The site's most distinctive feature is a tyrosine in a loop near the end of the target's chain, with several binder side chains packed around it. The target is an Lcl C-terminal domain-containing protein from bacteria, and the binder is a 90-residue miniprotein. Every structure here is a model, and every outcome is a computed shift in binding that nobody has measured.

Target sequence: MADRFELVDKMAVLDRETGLMWQREASAERMPWGDGAACIARLNTSGYAGFSDWRFPTRDELAGLILAEEDRQSGLYIDPLFGTQRNCWTSTQSEHHKACYVDFYYGDVYLIEENYANHFVRAVRTQRAG

Starting binder sequence: KKKRKLEPLSEEELKLAVELYEALVKEGGKLLEKEGFEIVYTSPKEKLTPVYAFKEEVGNDVILYLVDEKERAFEITMPKEAYEELKKSV

That tyrosine is the target's Tyr116. In the starting model it meets the binder's Thr42, Pro44, Leu48, Arg72, Phe74 and Glu75. At the other end of the site, the binder's Lys2 pairs with the target's Glu70 and lies against Tyr77, Tyr105 and Tyr106. Between them, the binder's Glu56 pairs with the target's Arg86. All substitutions below are in the binder.

## Trial 1: Arg4Phe, Arg72Lys, Ala73Leu

In the starting design, Arg4 sits in a loop against the target's Tyr106 and Tyr110. Arg72, on the third strand, packs against Glu113 and Tyr116, while neighboring Ala73 only grazes those two residues.

The triple variant comes out behind in the prediction, and the starting design remains the working design. The model does not settle on a placement for the variant, so no new contacts can be read. One plausible factor is Arg4Phe, which keeps bulk near the tyrosines but gives up a positive charge.

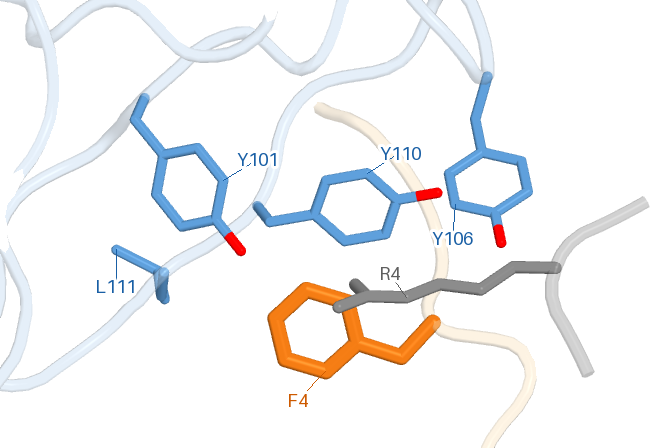
Arg4Phe, laid onto the earlier design's pose, with the old side chain in gray, the new one in orange and the target's Tyr101, Tyr106, Tyr110 and Leu111 in blue. In every panel, a dashed line is a polar contact in that particular model; some don't hold up in repeat predictions, and the text doesn't count them.

## Trial 2: Leu48Ala, Tyr65Gly, Phe74Trp

Leu48, in a loop, and Phe74, on the third strand, both pack on the target's Tyr116. Tyr65, on the second strand, covers the target's Ile112. Two of these substitutions shrink the side chain and one enlarges it.

Predicted affinity falls, and the working design stands. Again the variant has no reliable placement. The likeliest reason is lost hydrophobic cover, since alanine and glycine offer little surface to Tyr116 and Ile112, though the part played by Phe74Trp cannot be separated.

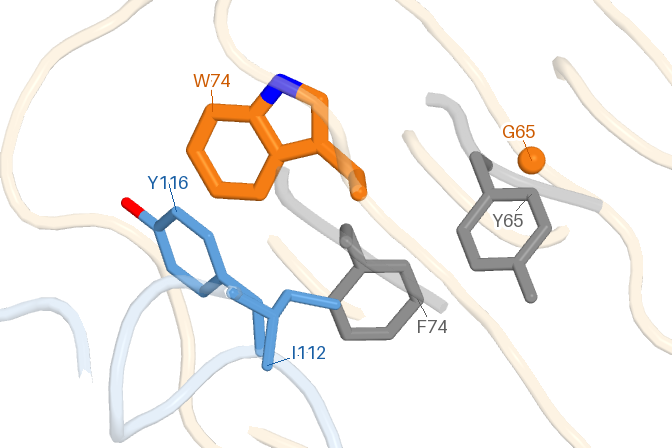
Phe74Trp and Tyr65Gly beside the target's Ile112 and Tyr116.

## Trial 3: Lys2Tyr, Leu48Phe, Glu75Asp

Lys2 is the busiest loop residue at the start. Its side chain forms a salt bridge with the target's Glu70 and a hydrogen bond to the backbone of Gly75, its own backbone bonds to Tyr77, and it packs on Tyr77, Tyr105 and Tyr106. Leu48 rests on Tyr116. Glu75 pairs backbone to backbone with Tyr116 and packs on Ala117.

The variant ranks worse and is not carried forward. Its pose is unresolved, but tyrosine cannot replace lysine's charge opposite Glu70, which probably contributes.

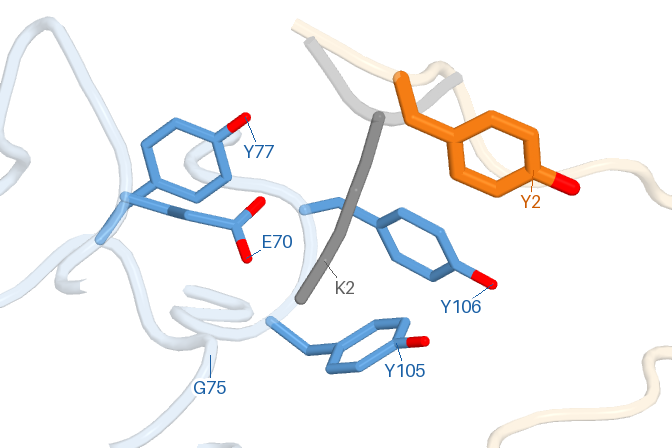
Lys2Tyr, laid onto the earlier design's pose, near the target's Glu70, Gly75, Tyr77, Tyr105 and Tyr106.

## Trial 4: Glu56Pro, Glu71Ser, Glu75Phe

Glu56, on the first strand, forms a salt bridge with the target's Arg86 and also bonds to and packs on Tyr106. Glu71 has no steady partner on the target. Glu75 has the Tyr116 and Ala117 contacts described above.

Computed binding goes down, so the working design is unchanged, and the modelled placement is too uncertain to interpret contact by contact. Proline is a poor fit for a strand and carries no charge for Arg86, so Glu56Pro is a reasonable suspect, but not a proven one.

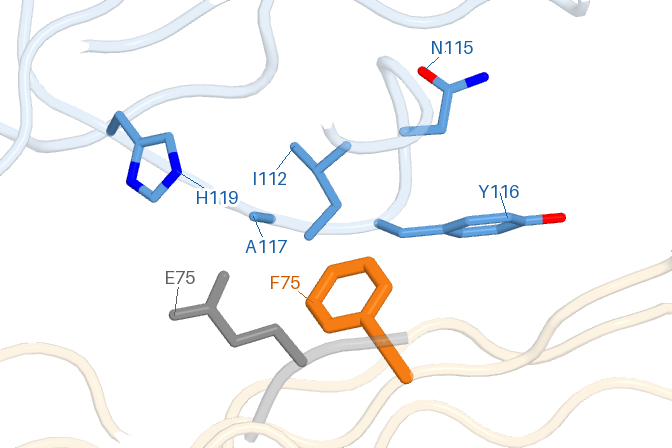
Glu75Phe with the target's Ile112, Asn115, Tyr116, Ala117 and His119.

## Trial 5: Lys1Ser, Asp61Glu, Ile63Tyr

Lys1, at the start of the chain, just reaches the target's Tyr77. Asp61, on the second strand, has no steady contact, and nearby Ile63 only brushes Arg86.

This trio is predicted to boost binding by a large margin and becomes the working design. Glu61 now forms a salt bridge with the target's Arg30, and Tyr63 packs on Arg86; Ser1 touches no more than Lys1 did. Glutamate's extra length probably lets its charge reach Arg30, where aspartate did not. The three changes arrive together, so the gain cannot be divided among them.

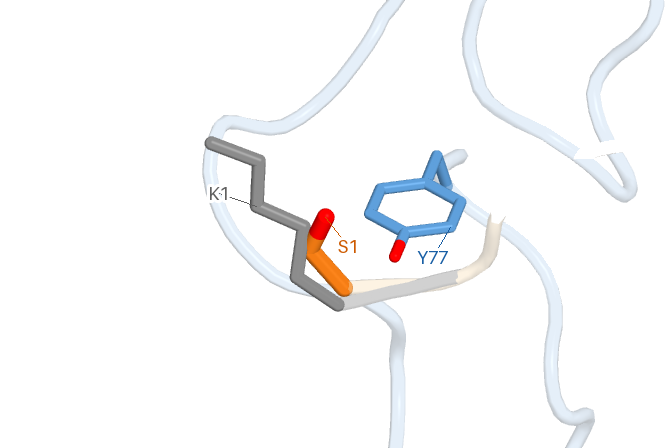
Lys1Ser next to the target's Tyr77.

## Trial 6: Arg4Gln, Tyr41Arg, Arg72Lys

In the new working design, Arg4 hydrogen-bonds to the target's Tyr101 and packs on Tyr106 and Tyr110, although it also sits near the like-charged Arg86. Tyr41, in a loop, skims Asn118. Arg72 is only lightly in contact with Glu113 and Tyr116.

The variant ranks far worse, and the working design is kept. No dependable pose emerges. Glutamine is shorter than arginine and uncharged, so it may be unable both to reach Tyr101 and to cover the other two tyrosines; the other two substitutions may matter as well.

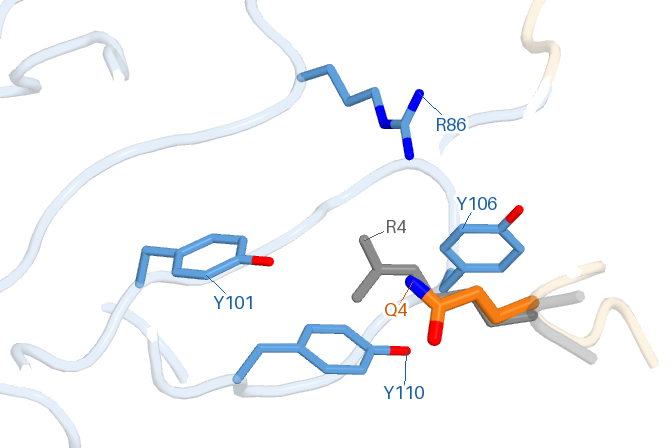
Arg4Gln among the target's Arg86, Tyr101, Tyr106 and Tyr110.

## Trial 7: Lys3Arg, Glu46Asn, Phe74Leu

Lys3 and Glu46 are loop residues at the edge of the interface, barely meeting the target's Tyr106 and Tyr116 respectively. Phe74 packs squarely on Tyr116.

The prediction puts this variant behind, and it is dropped. Arg3 and Asn46 make the same marginal contacts as before, and Leu74 still packs on Tyr116. Elsewhere, Glu75 loses a side-chain hydrogen bond to the backbone of the target's Asn118, while Thr42 exchanges its bond to Asn118 for bonds to the backbones of Tyr116 and Ala117. These mixed shifts do not clearly explain the drop.

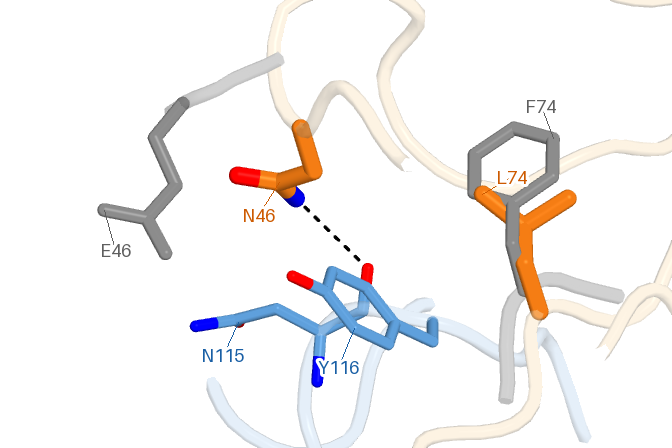
Phe74Leu and Glu46Asn near the target's Asn115 and Tyr116.

## Trial 8: Lys30Arg, Leu48Tyr, Glu61Gln

The binder's Lys30 has no steady contact. Leu48 packs on the target's Tyr116, and Glu61 holds its salt bridge with the target's Arg30.

Predicted affinity falls, leaving the working design in place. The binder's new Arg30 is well occupied: it forms a salt bridge with the target's Asp35, packs on Met31 and Pro32, and bonds to the backbone of the target's Arg30. Tyr48 still covers Tyr116. Gln61, however, has no steady partner. Losing the negative charge opposite the target's Arg30 is the likely cost, and the new contacts do not make up for it in the prediction.

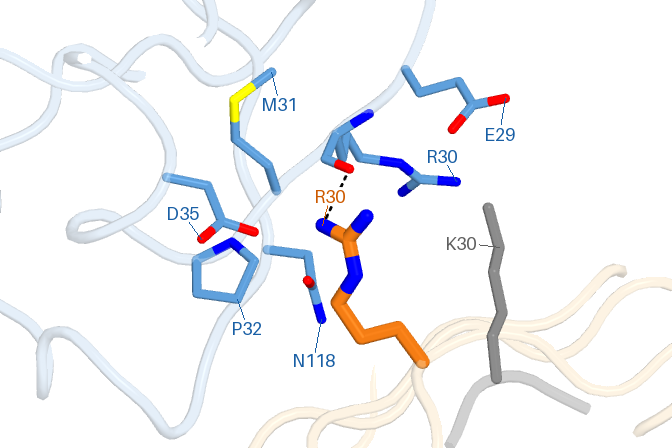
Lys30Arg with the target's Glu29, Arg30, Met31, Pro32, Asp35 and Asn118.

## Trial 9: Tyr41Phe

This is a single substitution. Tyr41 lies in a loop and makes only slight contact with the target's Asn118. Phenylalanine keeps the ring and removes the hydroxyl.

The variant comes out ahead in the prediction and becomes the working design. Phe41 touches Asn118 as lightly as tyrosine did, so the contacts do not account for the gain. It may be that a hydroxyl without a partner is better left out. Because nothing else changes, the improvement belongs to this position.

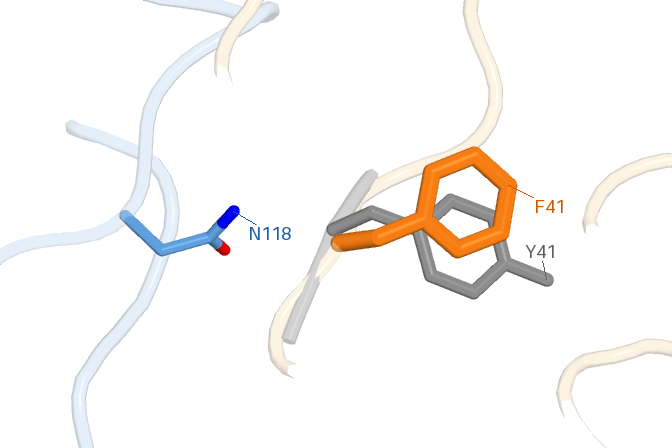
Tyr41Phe beside the target's Asn118.

## Trial 10: Glu46Ile, Glu56Asp, Phe74Arg

Glu46 has marginal contact with the target's Tyr116. Glu56 is paired with Arg86 but lies close to Asp103, which shares its negative charge. Phe74 packs on Tyr116.

Computed binding goes down, and the working design stays. Asp56 keeps the salt bridge with Arg86 and gains contact with Tyr106, so a lost charge pair is not the explanation. Arg74 still packs on Tyr116, yet it puts a charge where a greasy ring had been, which may be part of the penalty. Lys2 also gives up its bond to the backbone of Gly75 while gaining a backbone pairing with Tyr106.

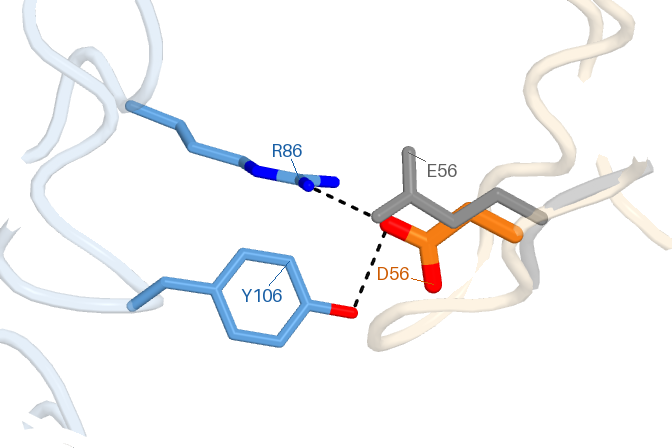
Glu56Asp with the target's Arg86 and Tyr106.

## Trial 11: Arg4Leu, Arg72His, Ala73Gly

Arg4 bonds to the target's Tyr101 and packs on Tyr106 and Tyr110. Arg72 packs on Glu113 and Tyr116, and the backbone of Ala73 hydrogen-bonds to Glu113.

The combination is predicted to diminish binding heavily and is set aside. Leu4 still covers Tyr106 and Tyr110 but has no polar group for Tyr101. His72 finds no steady contact, and Gly73 loses the bond to Glu113. With polar links lost at all three positions, the fall is unsurprising, though no single change can be blamed.

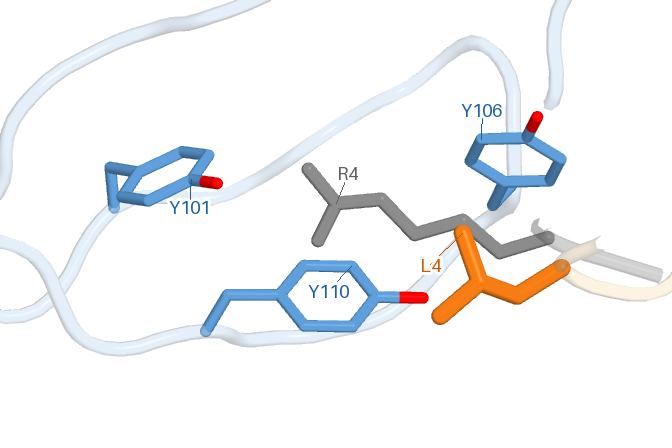
Arg4Leu near the target's Tyr101, Tyr106 and Tyr110.

## Trial 12: Glu75Leu

Glu75 is changed alone. On the third strand, it pairs backbone to backbone with the target's Tyr116, packs on Ala117, and uses its side chain to bond to the backbone of Asn118.

Predicted binding is essentially level, so the working design does not change. Leu75 retains the backbone pairing and the packing on Ala117, losing only the side-chain bond to Asn118. The preserved contacts probably carry most of this position's value.

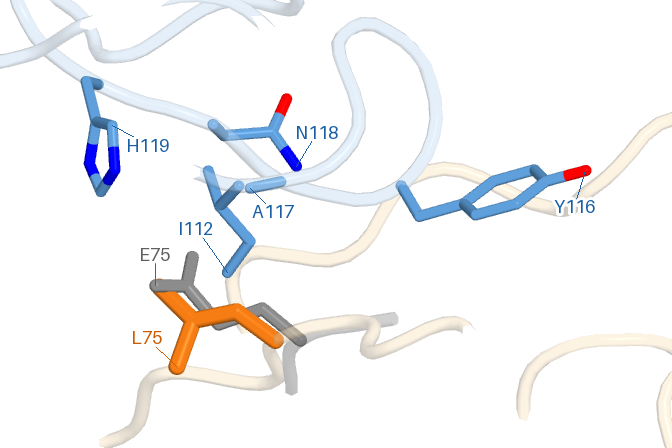
Glu75Leu with the target's Ile112, Tyr116, Ala117, Asn118 and His119.

## Trial 13: Glu56Phe, Arg72His, Phe74Ile

Glu56 is paired with the target's Arg86, Arg72 packs on Glu113 and Tyr116, and Phe74 packs on Tyr116.

This variant ranks far worse, and the working design holds. The model gives no trustworthy placement. Phenylalanine cannot offer Arg86 a negative charge, a probable contributor alongside the two changes near Tyr116.

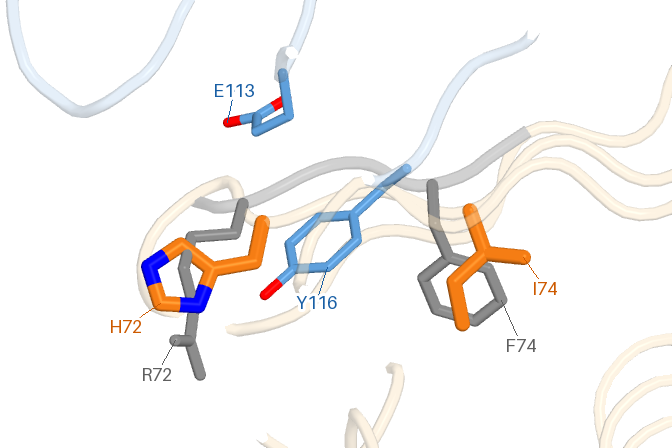
Arg72His and Phe74Ile, laid onto the earlier design's pose, by the target's Glu113 and Tyr116.

## Trial 14: Val40Pro, Leu48Phe, Phe74Leu

Val40, in a loop, packs on the target's Arg30 and Asn118. Leu48 and Phe74 both pack on Tyr116, so two of these substitutions exchange leucine and phenylalanine across the same tyrosine.

The trio ranks better and becomes the working design. Pro40, Phe48 and Leu74 all keep their predecessors' contacts. Elsewhere, Arg4 trades its bond to Tyr101 for a salt bridge with the target's Asp103, and Ser1 now packs on Gly107. That added charge pair may help, but the share owed to each substitution is unknown.

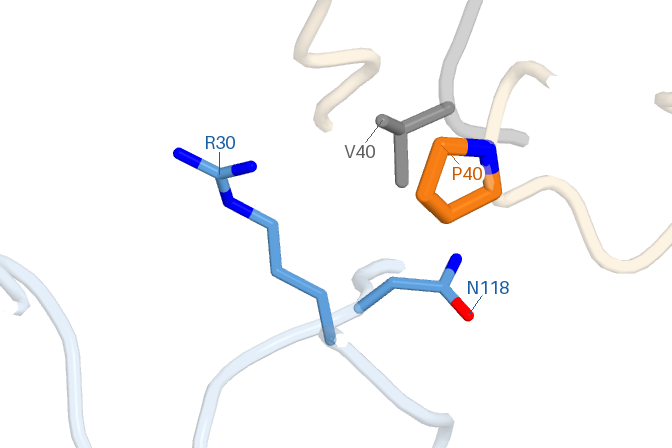
Val40Pro against the target's Arg30 and Asn118.

## Trial 15: Ser1Met, Glu61Tyr, Tyr63Ile

Ser1 packs on the target's Gly107, Glu61 is paired with Arg30, and Tyr63 packs on Arg86.

Computed binding goes down sharply, and the substitutions are rejected. Met1 reaches more of the target, adding Ile66 and Tyr77 to Gly107. Meanwhile, Tyr61 has no steady contact, Ile63 merely brushes Arg86, and Arg4 loses its salt bridge with Asp103. The lost charge pairs probably outweigh the extra greasy contact.

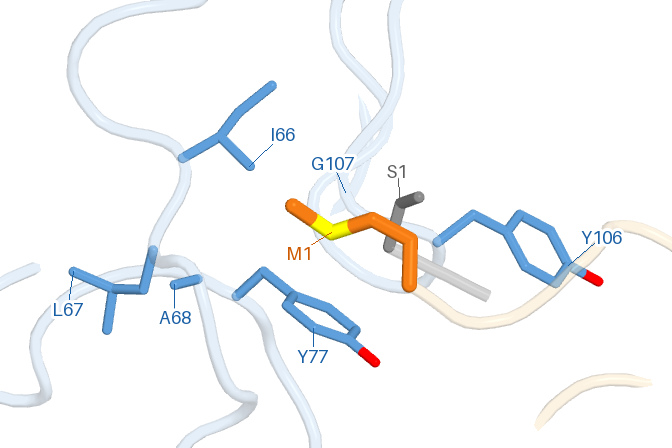
Ser1Met with the target's Ile66, Leu67, Ala68, Tyr77, Tyr106 and Gly107.

## Trial 16: Glu56Tyr, Glu61Tyr, Thr77Glu

Glu56 is paired with the target's Arg86 and touches Tyr106. Glu61 is paired with the target's Arg30, on which Thr77, from the third strand, also packs.

The variant falls far behind in the prediction, so the working design remains. Tyr56 still hydrogen-bonds to Arg86 and packs on Tyr106, but without a charge. Tyr61 loses its partner, while Glu77 gains a salt bridge with the target's Arg30. Moving the acid from 61 to 77 apparently does not compensate for the two that are lost.

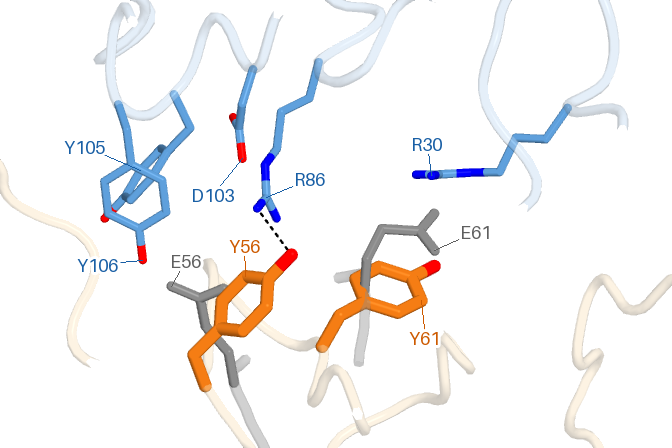
Glu56Tyr and Glu61Tyr near the target's Arg30, Arg86, Asp103, Tyr105 and Tyr106.

## Trial 17: Ser1Glu, Glu56His, Leu74Phe

Ser1 packs on the target's Gly107, Glu56 contacts Arg86 and Tyr106, and Leu74 packs on Tyr116.

Predicted affinity falls steeply, and nothing is carried forward. Glu1 has no steady contact. His56 keeps Tyr106 but not the salt bridge with Arg86, and Phe74 still packs on Tyr116. The missing acid opposite Arg86 is a likely factor, as is the loss of Arg4's pairing with Asp103.

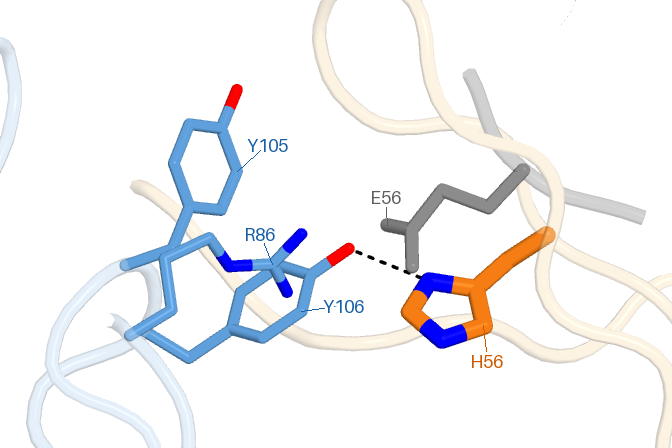
Glu56His with the target's Arg86, Tyr105 and Tyr106.

## Trial 18: Lys2Ala, Phe41Tyr, Glu56Met

Lys2 pairs with the target's Glu70, packs on Tyr77, Tyr105 and Tyr106, and bonds to the backbones of Tyr105 and Tyr106. Phe41 grazes Asn118. Glu56 pairs with Arg86 and contacts Tyr106.

The variant ranks far worse and leaves the working design untouched. No firm pose is available, but alanine and methionine remove both charges that face Glu70 and Arg86, a probable reason for the size of the drop.

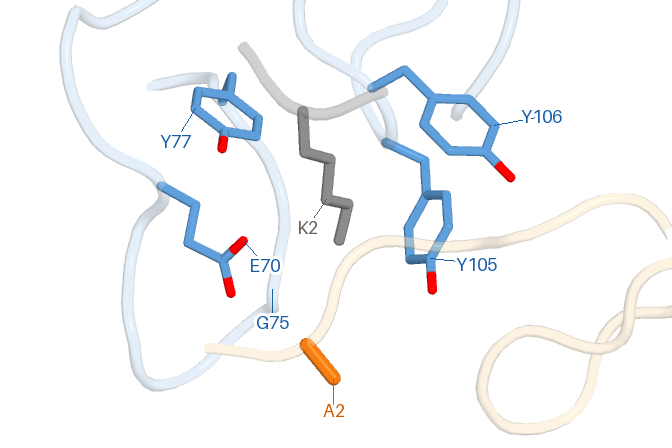
Lys2Ala, laid onto the earlier design's pose, by the target's Glu70, Gly75, Tyr77, Tyr105 and Tyr106.

## Trial 19: Ser1Met, Phe41Tyr, Thr77Glu

Ser1 packs on the target's Gly107, Phe41 lightly meets Asn118, and Thr77 packs on Arg30.

Binding is predicted to diminish greatly, and the working design is retained. Met1 adds contact with Tyr77, Tyr41 is as marginal as Phe41, and Glu77 forms a salt bridge with the target's Arg30. Against those gains, Arg4 loses its salt bridge with Asp103 and Lys2 its backbone pairing with Tyr106. These losses may contribute, but the contacts do not fully explain so large a fall.

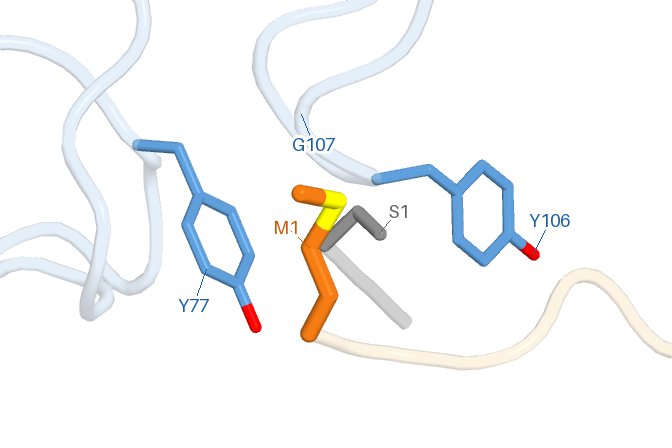
Ser1Met with the target's Tyr77, Tyr106 and Gly107.

## The final design

The best design overall is the one reached in Trial 14. It differs from the start by Lys1Ser, Val40Pro, Tyr41Phe, Leu48Phe, Asp61Glu, Ile63Tyr and Phe74Leu, and its predicted binding is far better.

Final binder sequence: SKKRKLEPLSEEELKLAVELYEALVKEGGKLLEKEGFEIPFTSPKEKFTPVYAFKEEVGNEVYLYLVDEKERALEITMPKEAYEELKKSV

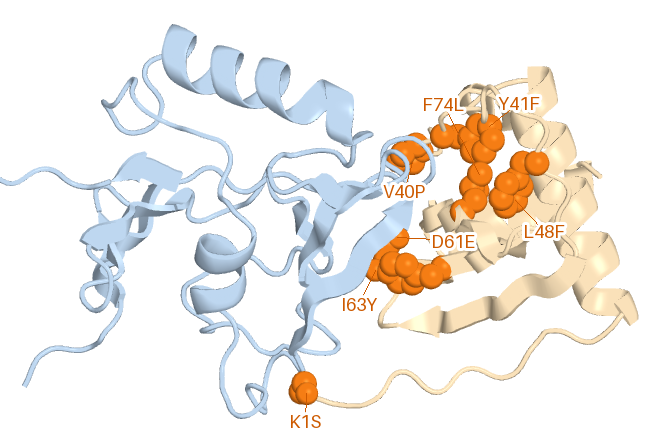
The whole final complex, with the target in pale blue, the binder in pale orange and the side chains that differ from the start as orange spheres.

## What this target wants from a binder

The predictions favor matching charges along the site. Lysine at 2 suits the target's Glu70, and arginine at 4 suits the cluster of Tyr106, Tyr110 and Asp103. Glutamate at 56 faces Arg86, and glutamate at 61 faces Arg30. Every replacement tried at 2, 4 and 56 ranks worse, as does every replacement of Glu61, but always in company, so these are strong suspicions rather than isolated effects. Even aspartate at 56, which keeps the salt bridge, appears in a losing combination.

Around Tyr116, the predictions favor hydrophobic side chains at 48 and 74 and arginine at 72. The pairing of Phe48 with Leu74 does well, yet each of those residues also appears in a losing set, so context matters. Position 75 is tolerant of leucine, and phenylalanine is favored over tyrosine at 41; those two results come from single substitutions. Tyrosine at 63, against Arg86, and proline at 40 belong to winning groups, without proof of their separate worth.

At position 1, small serine is the safer choice, since methionine and glutamate occur only in heavily losing sets. What to avoid is removing a charge that has a partner, or counting on a new contact to repay the loss. The added salt bridges from Arg30 and Glu77 of the binder both appear in variants that rank worse.